# Nanobody mutations against the PTS system glucitol/sorbitol-specific EIIA component

The target is the PTS system glucitol/sorbitol-specific EIIA component from Actinomycetes.

Target sequence: MATVLWESEVTGVGADAGDLLEGGVLILFGEPVPDALAEVSVVHRLGGDDAVGASPEIAPGDEVHLAADVFTIDEVGEIANRNLADLGHIVVYVNSPDQALLPGAVKATGSDLAAPSVGDTISFVRP

Starting nanobody, numbered sequentially along the chain, as is the target: EVQLVESGGGLVQPGGSLRLSCAASGRTKLALFDGWFRQAPGKGRELVASIEVDIDYTYYPDSVEGRFTISRDNAKRMVYLQMNSLRAEDTAVYYCAAEGITPGSRLTLYWGQGTQVTVSS

The predicted pose of the binder on its target:
Amino acid sequence: MATVLWESEVTGVGADAGDLLEGGVLILFGEPVPDALAEVSVVHRLGGDDAVGASPEIAPGDEVHLAADVFTIDEVGEIANRNLADLGHIVVYVNSPDQALLPGAVKATGSDLAAPSVGDTISFVRP
Amino acid sequence: EVQLVESGGGLVQPGGSLRLSCAASGRTKLALFDGWFRQAPGKGRELVASIEVDIDYTYYPDSVEGRFTISRDNAKRMVYLQMNSLRAEDTAVYYCAAEGITPGSRLTLYWGQGTQVTVSS
């Protein structure tokens, strides 16, 4: 039984985020976000009164859903859940086995990252 | 390219204070995170203070909250850890860490070599 742990809607894709995505790095940041951080991020806005994920507990084996694309989380950084809850901020490394686990990051496996469109859904799901 | 060098470690009695410094060199396109970690003998490395750059969001685990303070001096490219009310269990090697985007669009976490803090009577 799948459980949605956290969910948000894309409101912007920074001008430099595409290069990071091609390299397997997704940086999420929730509004409001300073311009410099927005330039490297997929920017999102949580739903108002119906927001999901006030206190996410993402763990290995959970999934990142970026629009229709699904990635399985292998490792979760020490402050990733707190950053996601407080700032809407998390870094996702995809298919990067040699990458050291960053404190605010998760490492995941799946297909290659592609830039989402404004209006797409981003979620973390427990399958 | 980014190099971090810690200083300020030493021997101090319980209840005492130390200020650790971390000097950064090398170039980043965008700095995202600065932090202090510690590693006691036989234990894993644990985060003891962090700051998300540009939004000044700080974090401290319960074990040090109220006693440790992270701060930055951007002009000098320094990050500090003020440690007050030190206890024997704070004895560890302390490492500074910095996370940023380098030229070439890579997100990288850099570590210093560590400085020893010993709290003993």
């Amino acid at each position: 039984m799948a459980t949605v742990l956290w969910e948000s809607e894309v409101t912007g894709v920074g001008a430099d985020a595409g290069d990071l995505l091609e390299g397997g790095v997704l940086i999420l940041f929730g509004e409001p976000v300073p311009d410099a951080l927005a330039e490297v991020s997929v920017v999102h806005r949580l739903g108002g009164d119906d927001a999901v994920g006030a206190s996410p507990e993402i763990a290995p084996g959970d999934e990142v859903h970026l629009a229709a694309d699904v990635f399985t989380i292998d490792e979760v950084g020490e402050i990733a859940n707190r950053n996601l809850a407080d700032l809407g901020h998390i870094v996702v490394y995809v298919n990067s086995p040699d990458q050291a686990l960053l404190p605010g990051a998760v490492k995941a496996t799946g297909s290659d990252l592609a830039a989402p469109s404004v209006g797409d859904t981003i979620s973390f799901v427990r399958p | 390219e980014v190099q971090l060098v810690e200083s300020g470690g030493g021997l101090v009695q319980p209840g005492g204070s130390l200020r650790l410094s971390c000097a950064a060199s090398g170039r980043t396109k965008l700095a995202l995170f600065d932090g202090w970690f510690r590693q006691a003998p036989g234990k894993g490395r644990e985060l003891v203070a962090s700051i998300e750059v540009d939004i000044d969001y700080t974090y401290y685990p319960d074990s040090v909250e109220g006693r440790f303070t992270i701060s930055r001096d951007n002009a000098k490219r320094m990050v500090y850890l003020q440690m007050n009310s030190l206890r024997a269990e704070d004895t560890a090697v302390y490492y500074c860490a910095a996370e940023g985007i380098t030229p070439g669009s890579r997100l990288t976490l850099y570590w210093g070599q560590g400085t020893q803090v010993t709290v003993s009577s």

The structures and binding effects described here may be plausible, but all are computed and none is measured.

## Around the target's Leu102 and Pro103

The nanobody mutation L109M, in CDR3, is predicted to be tolerated. Leu109 rests against the target's Leu102, and methionine keeps that contact while reaching Pro103 as well. The extra reach brings no evident benefit, so the starting sequence remains the working design.

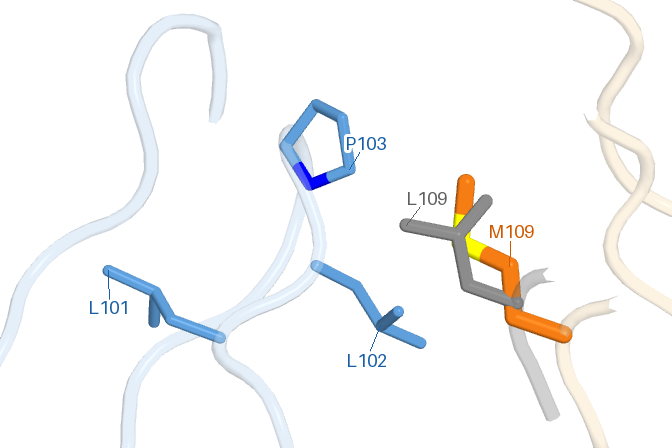
L109M beside target Leu101, Leu102 and Pro103, with the old side chain in gray, the new one in orange and target residues in blue. Dashes in these pictures mark polar contacts in a single prediction; some don't hold up in repeat predictions, and the text doesn't count them.

F33L, in CDR1, is also predicted to be tolerated. Phe33 lies against the target's Pro103, whereas leucine only grazes Ile79; elsewhere, the binder's Tyr57 gains contact with target Arg82. The aromatic ring seems dispensable, but with nothing gained overall, Phe33 stays.

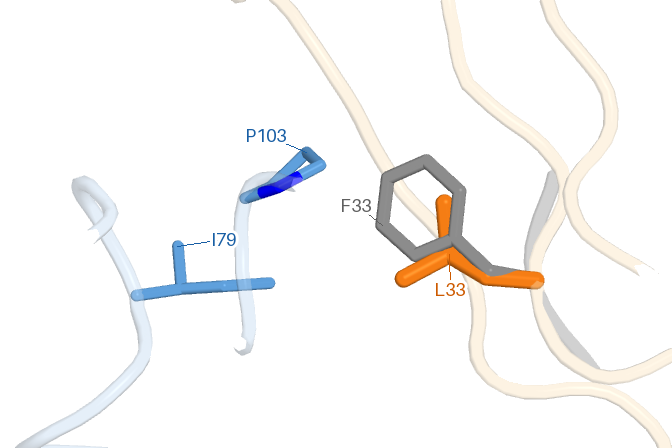
F33L with target Ile79 and Pro103.

## CDR3 and its neighbouring loops

Together, the CDR3 mutations I101W and L107D are predicted to be severely damaging. Tryptophan gives up the isoleucine's contact with target Val40 and settles against Asp16 and Leu20. Leu107 had covered the target's Val25, Val91, Tyr93 and Leu102, while aspartate finds no stable partner. New contacts from binder residues 32, 106 and 108 do not compensate. A charge is probably ill suited to this hydrophobic patch, though either mutation could contribute. Both are dropped.

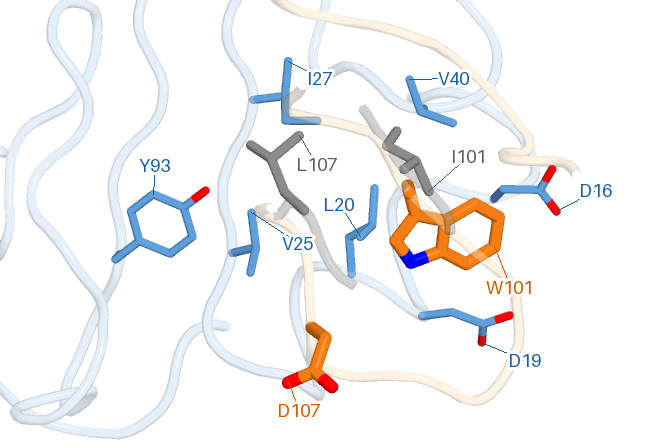
I101W and L107D with target Asp16, Leu20, Val25, Ile27, Val40 and Tyr93.

The mutant combining D54N in CDR2 with L109A is predicted to be advantageous. Asp54 only skims the target's Pro34, Ala36 and Leu37, but neutral asparagine sits against Leu37, and the small Ala109 still reaches Leu102. The binder's Phe33 also gains target Leu102, its Leu107 gains Ile27, and its Glu52 forms a hydrogen bond with His89. Removing a charge beside nonpolar residues may help, although the two mutations cannot be separated. This becomes the working design.

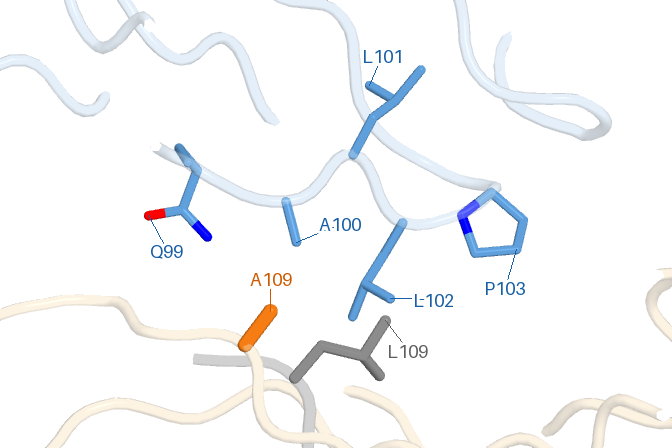
L109A with target Gln99, Ala100, Leu101, Leu102 and Pro103.

Severe damage is predicted when L30P in CDR1 accompanies Y57F in CDR2. In the working design, Leu30 contacts the target's Ala36 and Val40, while Tyr57 lies on Asp86 and Leu87 and hydrogen-bonds to Asp86. The mutant cannot be placed reliably on the target, so its contacts are unknown. Proline restricts the backbone and phenylalanine lacks the tyrosine hydroxyl, and either might matter. Neither is kept.

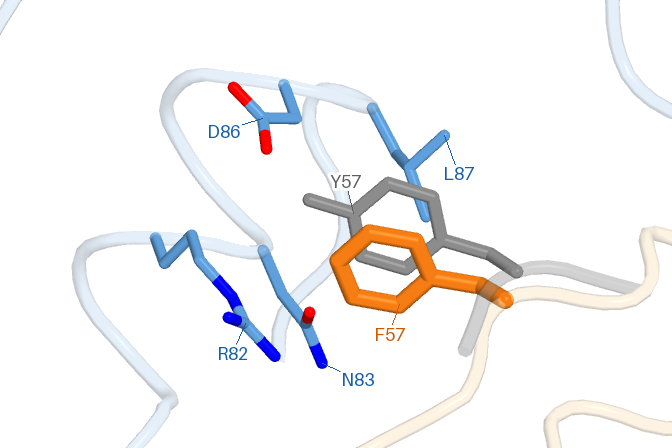
Y57F with target Arg82, Asn83, Asp86 and Leu87.

L107I on its own is predicted to be severely damaging. Leucine touches Val25, Ile27 and Tyr93 in the target's strands, and isoleucine keeps the two aliphatic partners but loses Tyr93. The bond from binder Glu52 to His89 also disappears, as does the contact from binder Trp111 to Leu102. The two side chains are isomers, which suggests that shape matters: isoleucine branches next to the backbone and may fit less easily. Leu107 stays.

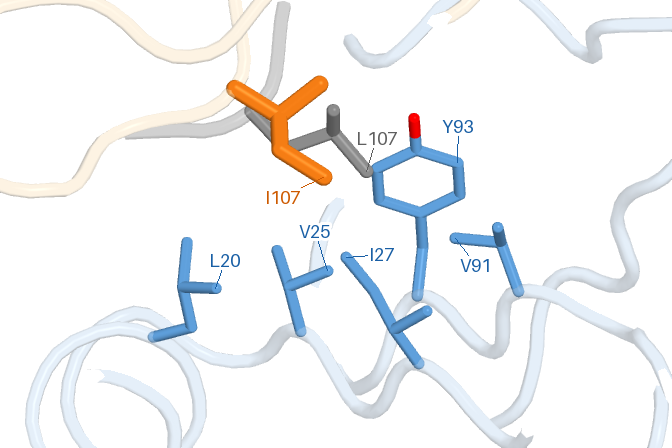
L107I with target Leu20, Val25, Ile27, Val91 and Tyr93.

## CDR2 and the hydrophobic patches

The CDR2 pair N54F and Y57R is predicted to be damaging. Phe54 adds target Ala36 to the existing Leu37 contact. Arg57 makes a salt bridge with Asp86 and a hydrogen bond with Asn83, but it leaves Leu87 and brings its positive charge close to the target's Arg82. Contacts from the binder's Glu52, Ile55 and Tyr59 are lost too. Repulsion may offset the salt bridge, and the pair is discarded.

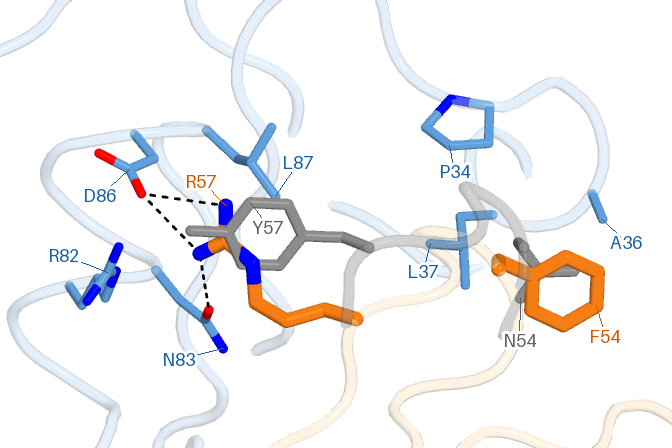
Y57R and N54F with target Pro34, Ala36, Leu37, Arg82, Asn83, Asp86 and Leu87.

Pairing L30V with L107I is likewise predicted to be damaging. The shorter Val30 only brushes the target's Ala36, Leu37 and Val40. This time Ile107 keeps Val25 and Tyr93 but loses Ile27, and binder Phe33 parts from Leu102. Isoleucine again covers less of the patch, though the contacts do not explain why the pair fares less badly than L107I alone. The working design is unchanged.

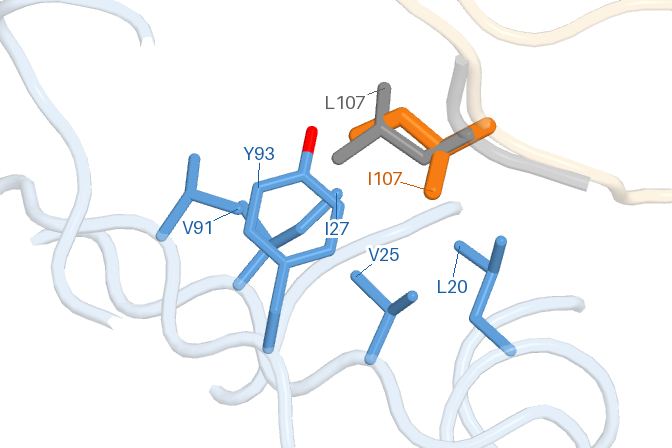
L107I with target Leu20, Val25, Ile27, Val91 and Tyr93.

S105L, in CDR3, is predicted to be advantageous. Serine hardly reaches the target's Asp19 and Leu20, whereas leucine lies against the helix residues Asp16 and Asp19. Even charged residues have carbon atoms to pack against, and leucine probably fills space that serine leaves open. Although binder Leu107 loses its contact with Ile27, the mutant becomes the working design.

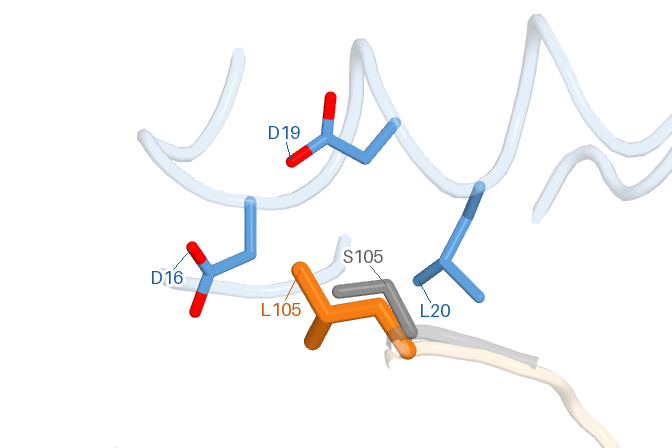
S105L with target Asp16, Asp19 and Leu20.

Tested alone, Y57R is predicted to be damaging. Tyr57 at this stage hydrogen-bonds to the target's Arg82 and Asp86 and rests on Asp86 and Leu87. Arginine preserves that packing and forms a salt bridge with Asp86, but again sits near Arg82, while binder Ile55 loses Pro34. A neutral side chain that can both donate and accept hydrogen bonds may suit these mixed charges better. Tyrosine is retained.

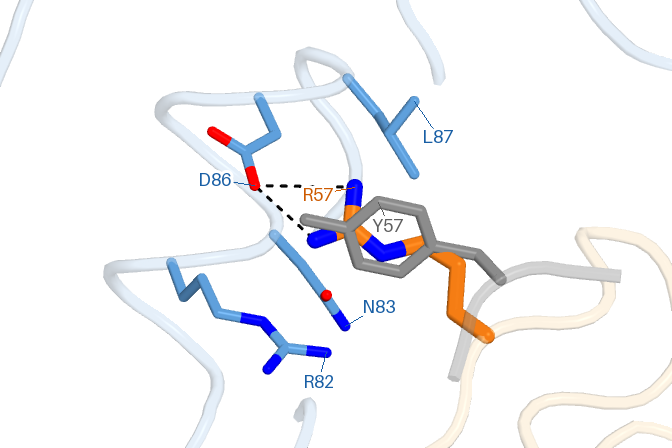
Y57R with target Arg82, Asn83, Asp86 and Leu87.

For Y59F in CDR2 together with I101G, the predicted effect is severely damaging. Phe59 keeps the tyrosine's contacts with target Ile79 and Arg82. Glycine, having no side chain, abandons Val40, and the binder's Leu30 and Leu105 lose Ala36 and Asp19, respectively. This points toward position 101, where glycine could also loosen the loop, but the pair does not prove it. Neither mutation is carried forward.

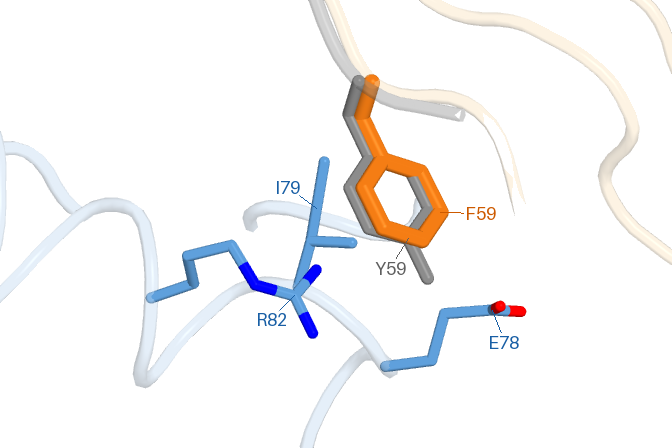
Y59F with target Glu78, Ile79 and Arg82.

N54G with L107M is predicted to be tolerated. Gly54 retains only a faint touch on the target's Pro34 and Leu37, while Met107 extends from Val25 and Tyr93 to Ile27 and Val91. Flexible methionine, which like leucine has no branch next to the backbone, appears to suit the patch. A gain at one position could be masking a loss at the other, and the working design stays as it is.

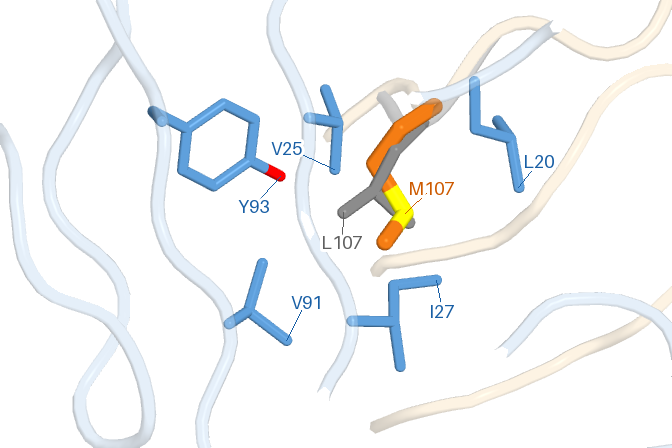
L107M with target Leu20, Val25, Ile27, Val91 and Tyr93.

## The Leu102 loop and the target's strands

F33V combined with A109L is predicted to be advantageous. Val33 contacts target Leu102 where phenylalanine contacted Pro103, and the restored Leu109 leaves Leu102 to skim Gln99 and Ala100. The binder's framework Phe37 shifts from Pro103 to Leu102, and its Tyr59 picks up Glu78 and Pro103. Binder Ile55 loses Pro34, and Tyr57 loses its packing on Asp86. The gain may come from this repacking around the target loop, with neither mutation earning the credit alone. Both enter the working design.

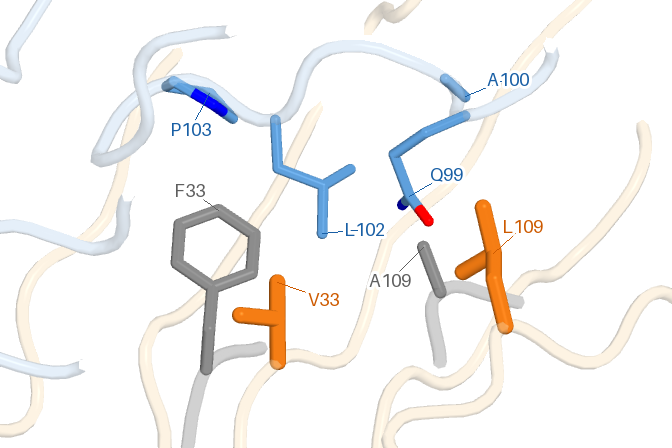
F33V and A109L with target Gln99, Ala100, Leu102 and Pro103.

The mutant carrying N54D and L107Y is predicted to be severely damaging. Asp54 touches target Pro34 instead of Leu37. Tyr107 spreads beyond Val25 and Tyr93 to Ile27, Val91 and Leu102, but the binder's Val33 and Phe37 both lose Leu102, and its Tyr59 loses Glu78. Despite some new contacts elsewhere, the bulky ring may disturb the surrounding fit, and the returning charge may add to the cost. The pair is dropped.

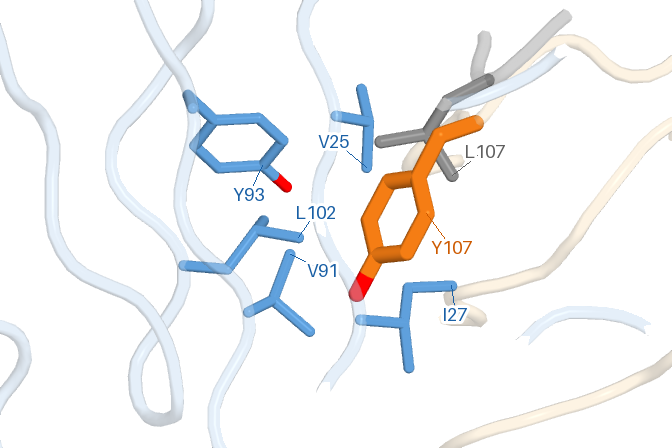
L107Y with target Val25, Ile27, Val91, Tyr93 and Leu102.

## Along the target's helices

L30G is predicted to do severe damage by itself. Leucine covers the target's Ala36 and Val40, and glycine makes no lasting contact. Binder Leu32 gains Leu37, but Ile55 loses Phe29. This nonpolar helix face seems to need a side chain large enough to cover it, so Leu30 stays.

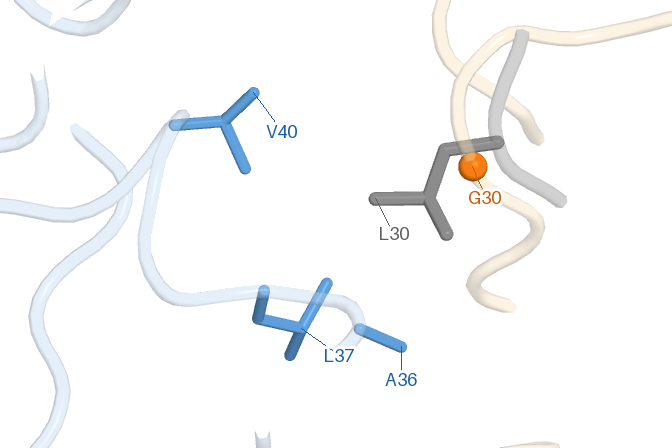
L30G with target Ala36, Leu37 and Val40.

The combination of N54T and L109I is predicted to be damaging. Threonine keeps the asparagine's contact with target Leu37, and Ile109 sits against Ala100 and Leu102 where leucine only skimmed the loop. These contacts do not account for the decline, and neither mutation is adopted.

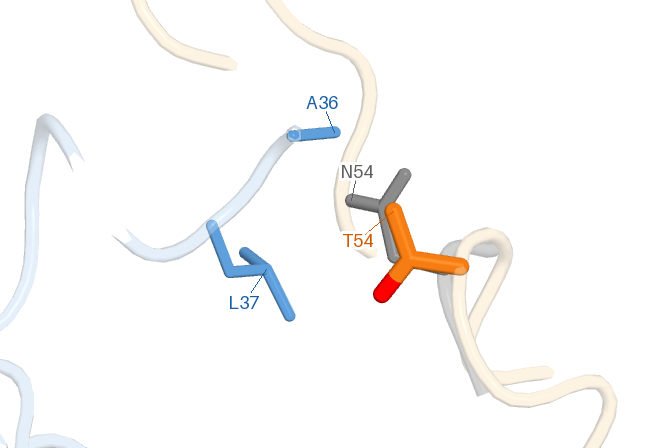
N54T with target Ala36 and Leu37.

A damaging effect is also predicted for L30W with Y57H. Tryptophan touches the same target residues as leucine, Ala36 and Val40, so its bulk finds no new partner. Histidine hydrogen-bonds to Asn83 but gives up the tyrosine's bond to Asp86 and its packing on Asn83 and Leu87. The smaller ring may lack the reach to do both jobs, although tryptophan could share the blame. The working design keeps Leu30 and Tyr57.

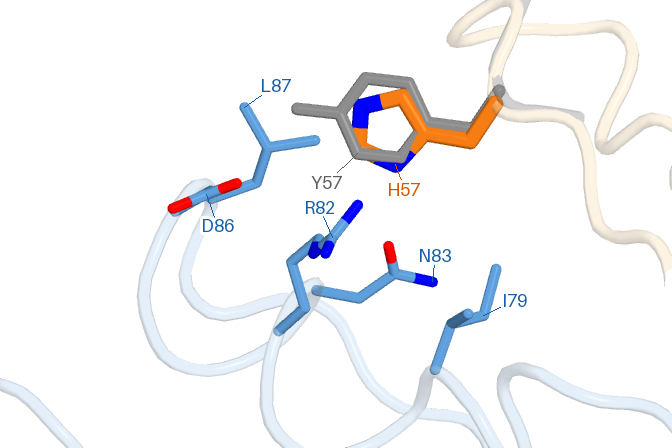
Y57H with target Ile79, Arg82, Asn83, Asp86 and Leu87.

S50D in CDR2, made together with L105Y, is predicted to be damaging. Ser50 rests on target Pro103, whereas aspartate only grazes Ile79. Tyr105 keeps the leucine's contacts with Asp16 and Asp19 and adds a hydrogen bond to Asp16. However, the binder's Val33 and Phe37 lose Leu102, and its Glu52 loses a hydrogen bond with Asn83, while other contacts form. A charge beside the nonpolar loop is a plausible but unisolated cause. Both mutations are left out.

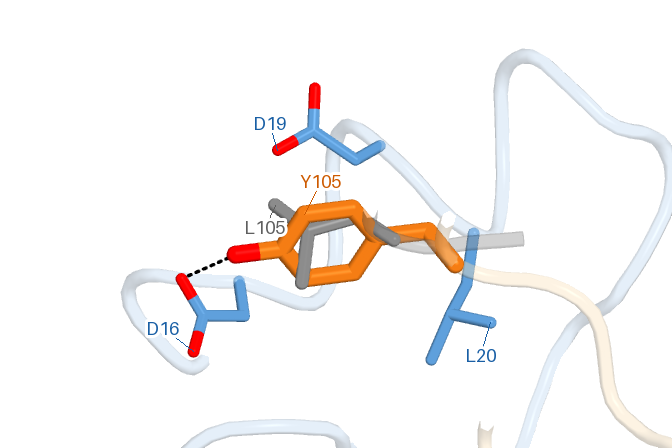
L105Y with target Asp16, Asp19 and Leu20.

## What the target wants from a binder

The best design carries F33V, D54N and S105L, with position 109 back at its original leucine. It is predicted to be strongly advantageous over the starting nanobody, and its interface is modelled with confidence.

Final sequence: EVQLVESGGGLVQPGGSLRLSCAASGRTKLALVDGWFRQAPGKGRELVASIEVNIDYTYYPDSVEGRFTISRDNAKRMVYLQMNSLRAEDTAVYYCAAEGITPGLRLTLYWGQGTQVTVSS

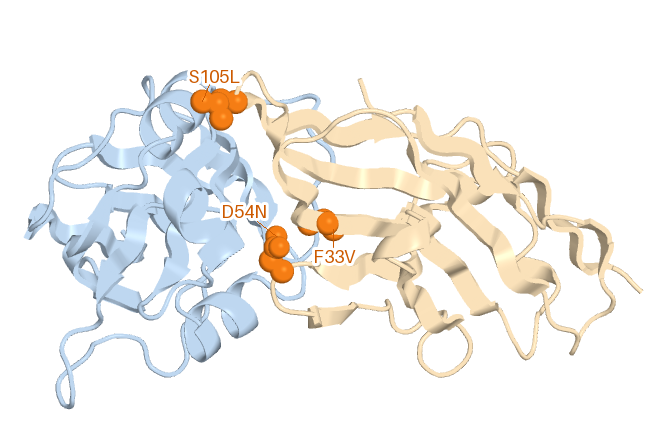
The final complex, with the target in pale blue, the binder in pale orange and side chains that differ from the start as orange spheres.

The predictions favor well-fitted aliphatic side chains on the target's hydrophobic patches. Binder Leu30 covers Ala36 and Val40, Ile101 meets Leu20 and Val40, and Leu107 sits on Val25 and Tyr93, where methionine may also serve. Leucine is preferred to serine at 105, against Asp16 and Asp19. Around the target's Leu102 and Pro103, the favored arrangement uses binder Val33, Phe37, Leu47, Ser50 and Tyr59, while position 109 accepts several nonpolar residues.

On the polar side, the predictions favor Tyr57, which bonds to target Asp86 while packing on Asn83 and Leu87, and lean toward neutral Asn54 beside Leu37. The binder's Lys29 salt bridge to Asp16, its Glu52 bond to Asn83, its Glu99 bonds to Tyr93 and Gln99, and its Ile55 packing on Phe29 and Leu87 complete the modelled interface, though these positions are never varied.

The clearest things to avoid, as predicted from single mutations, are glycine at 30, isoleucine at 107 and arginine at 57. Paired mutations also caution against aspartate at 50, 54 or 107, tyrosine at 107, and glycine or tryptophan at 101. Throughout, the predictions favor a side chain that fits with its neighbours over one that merely touches more of the target.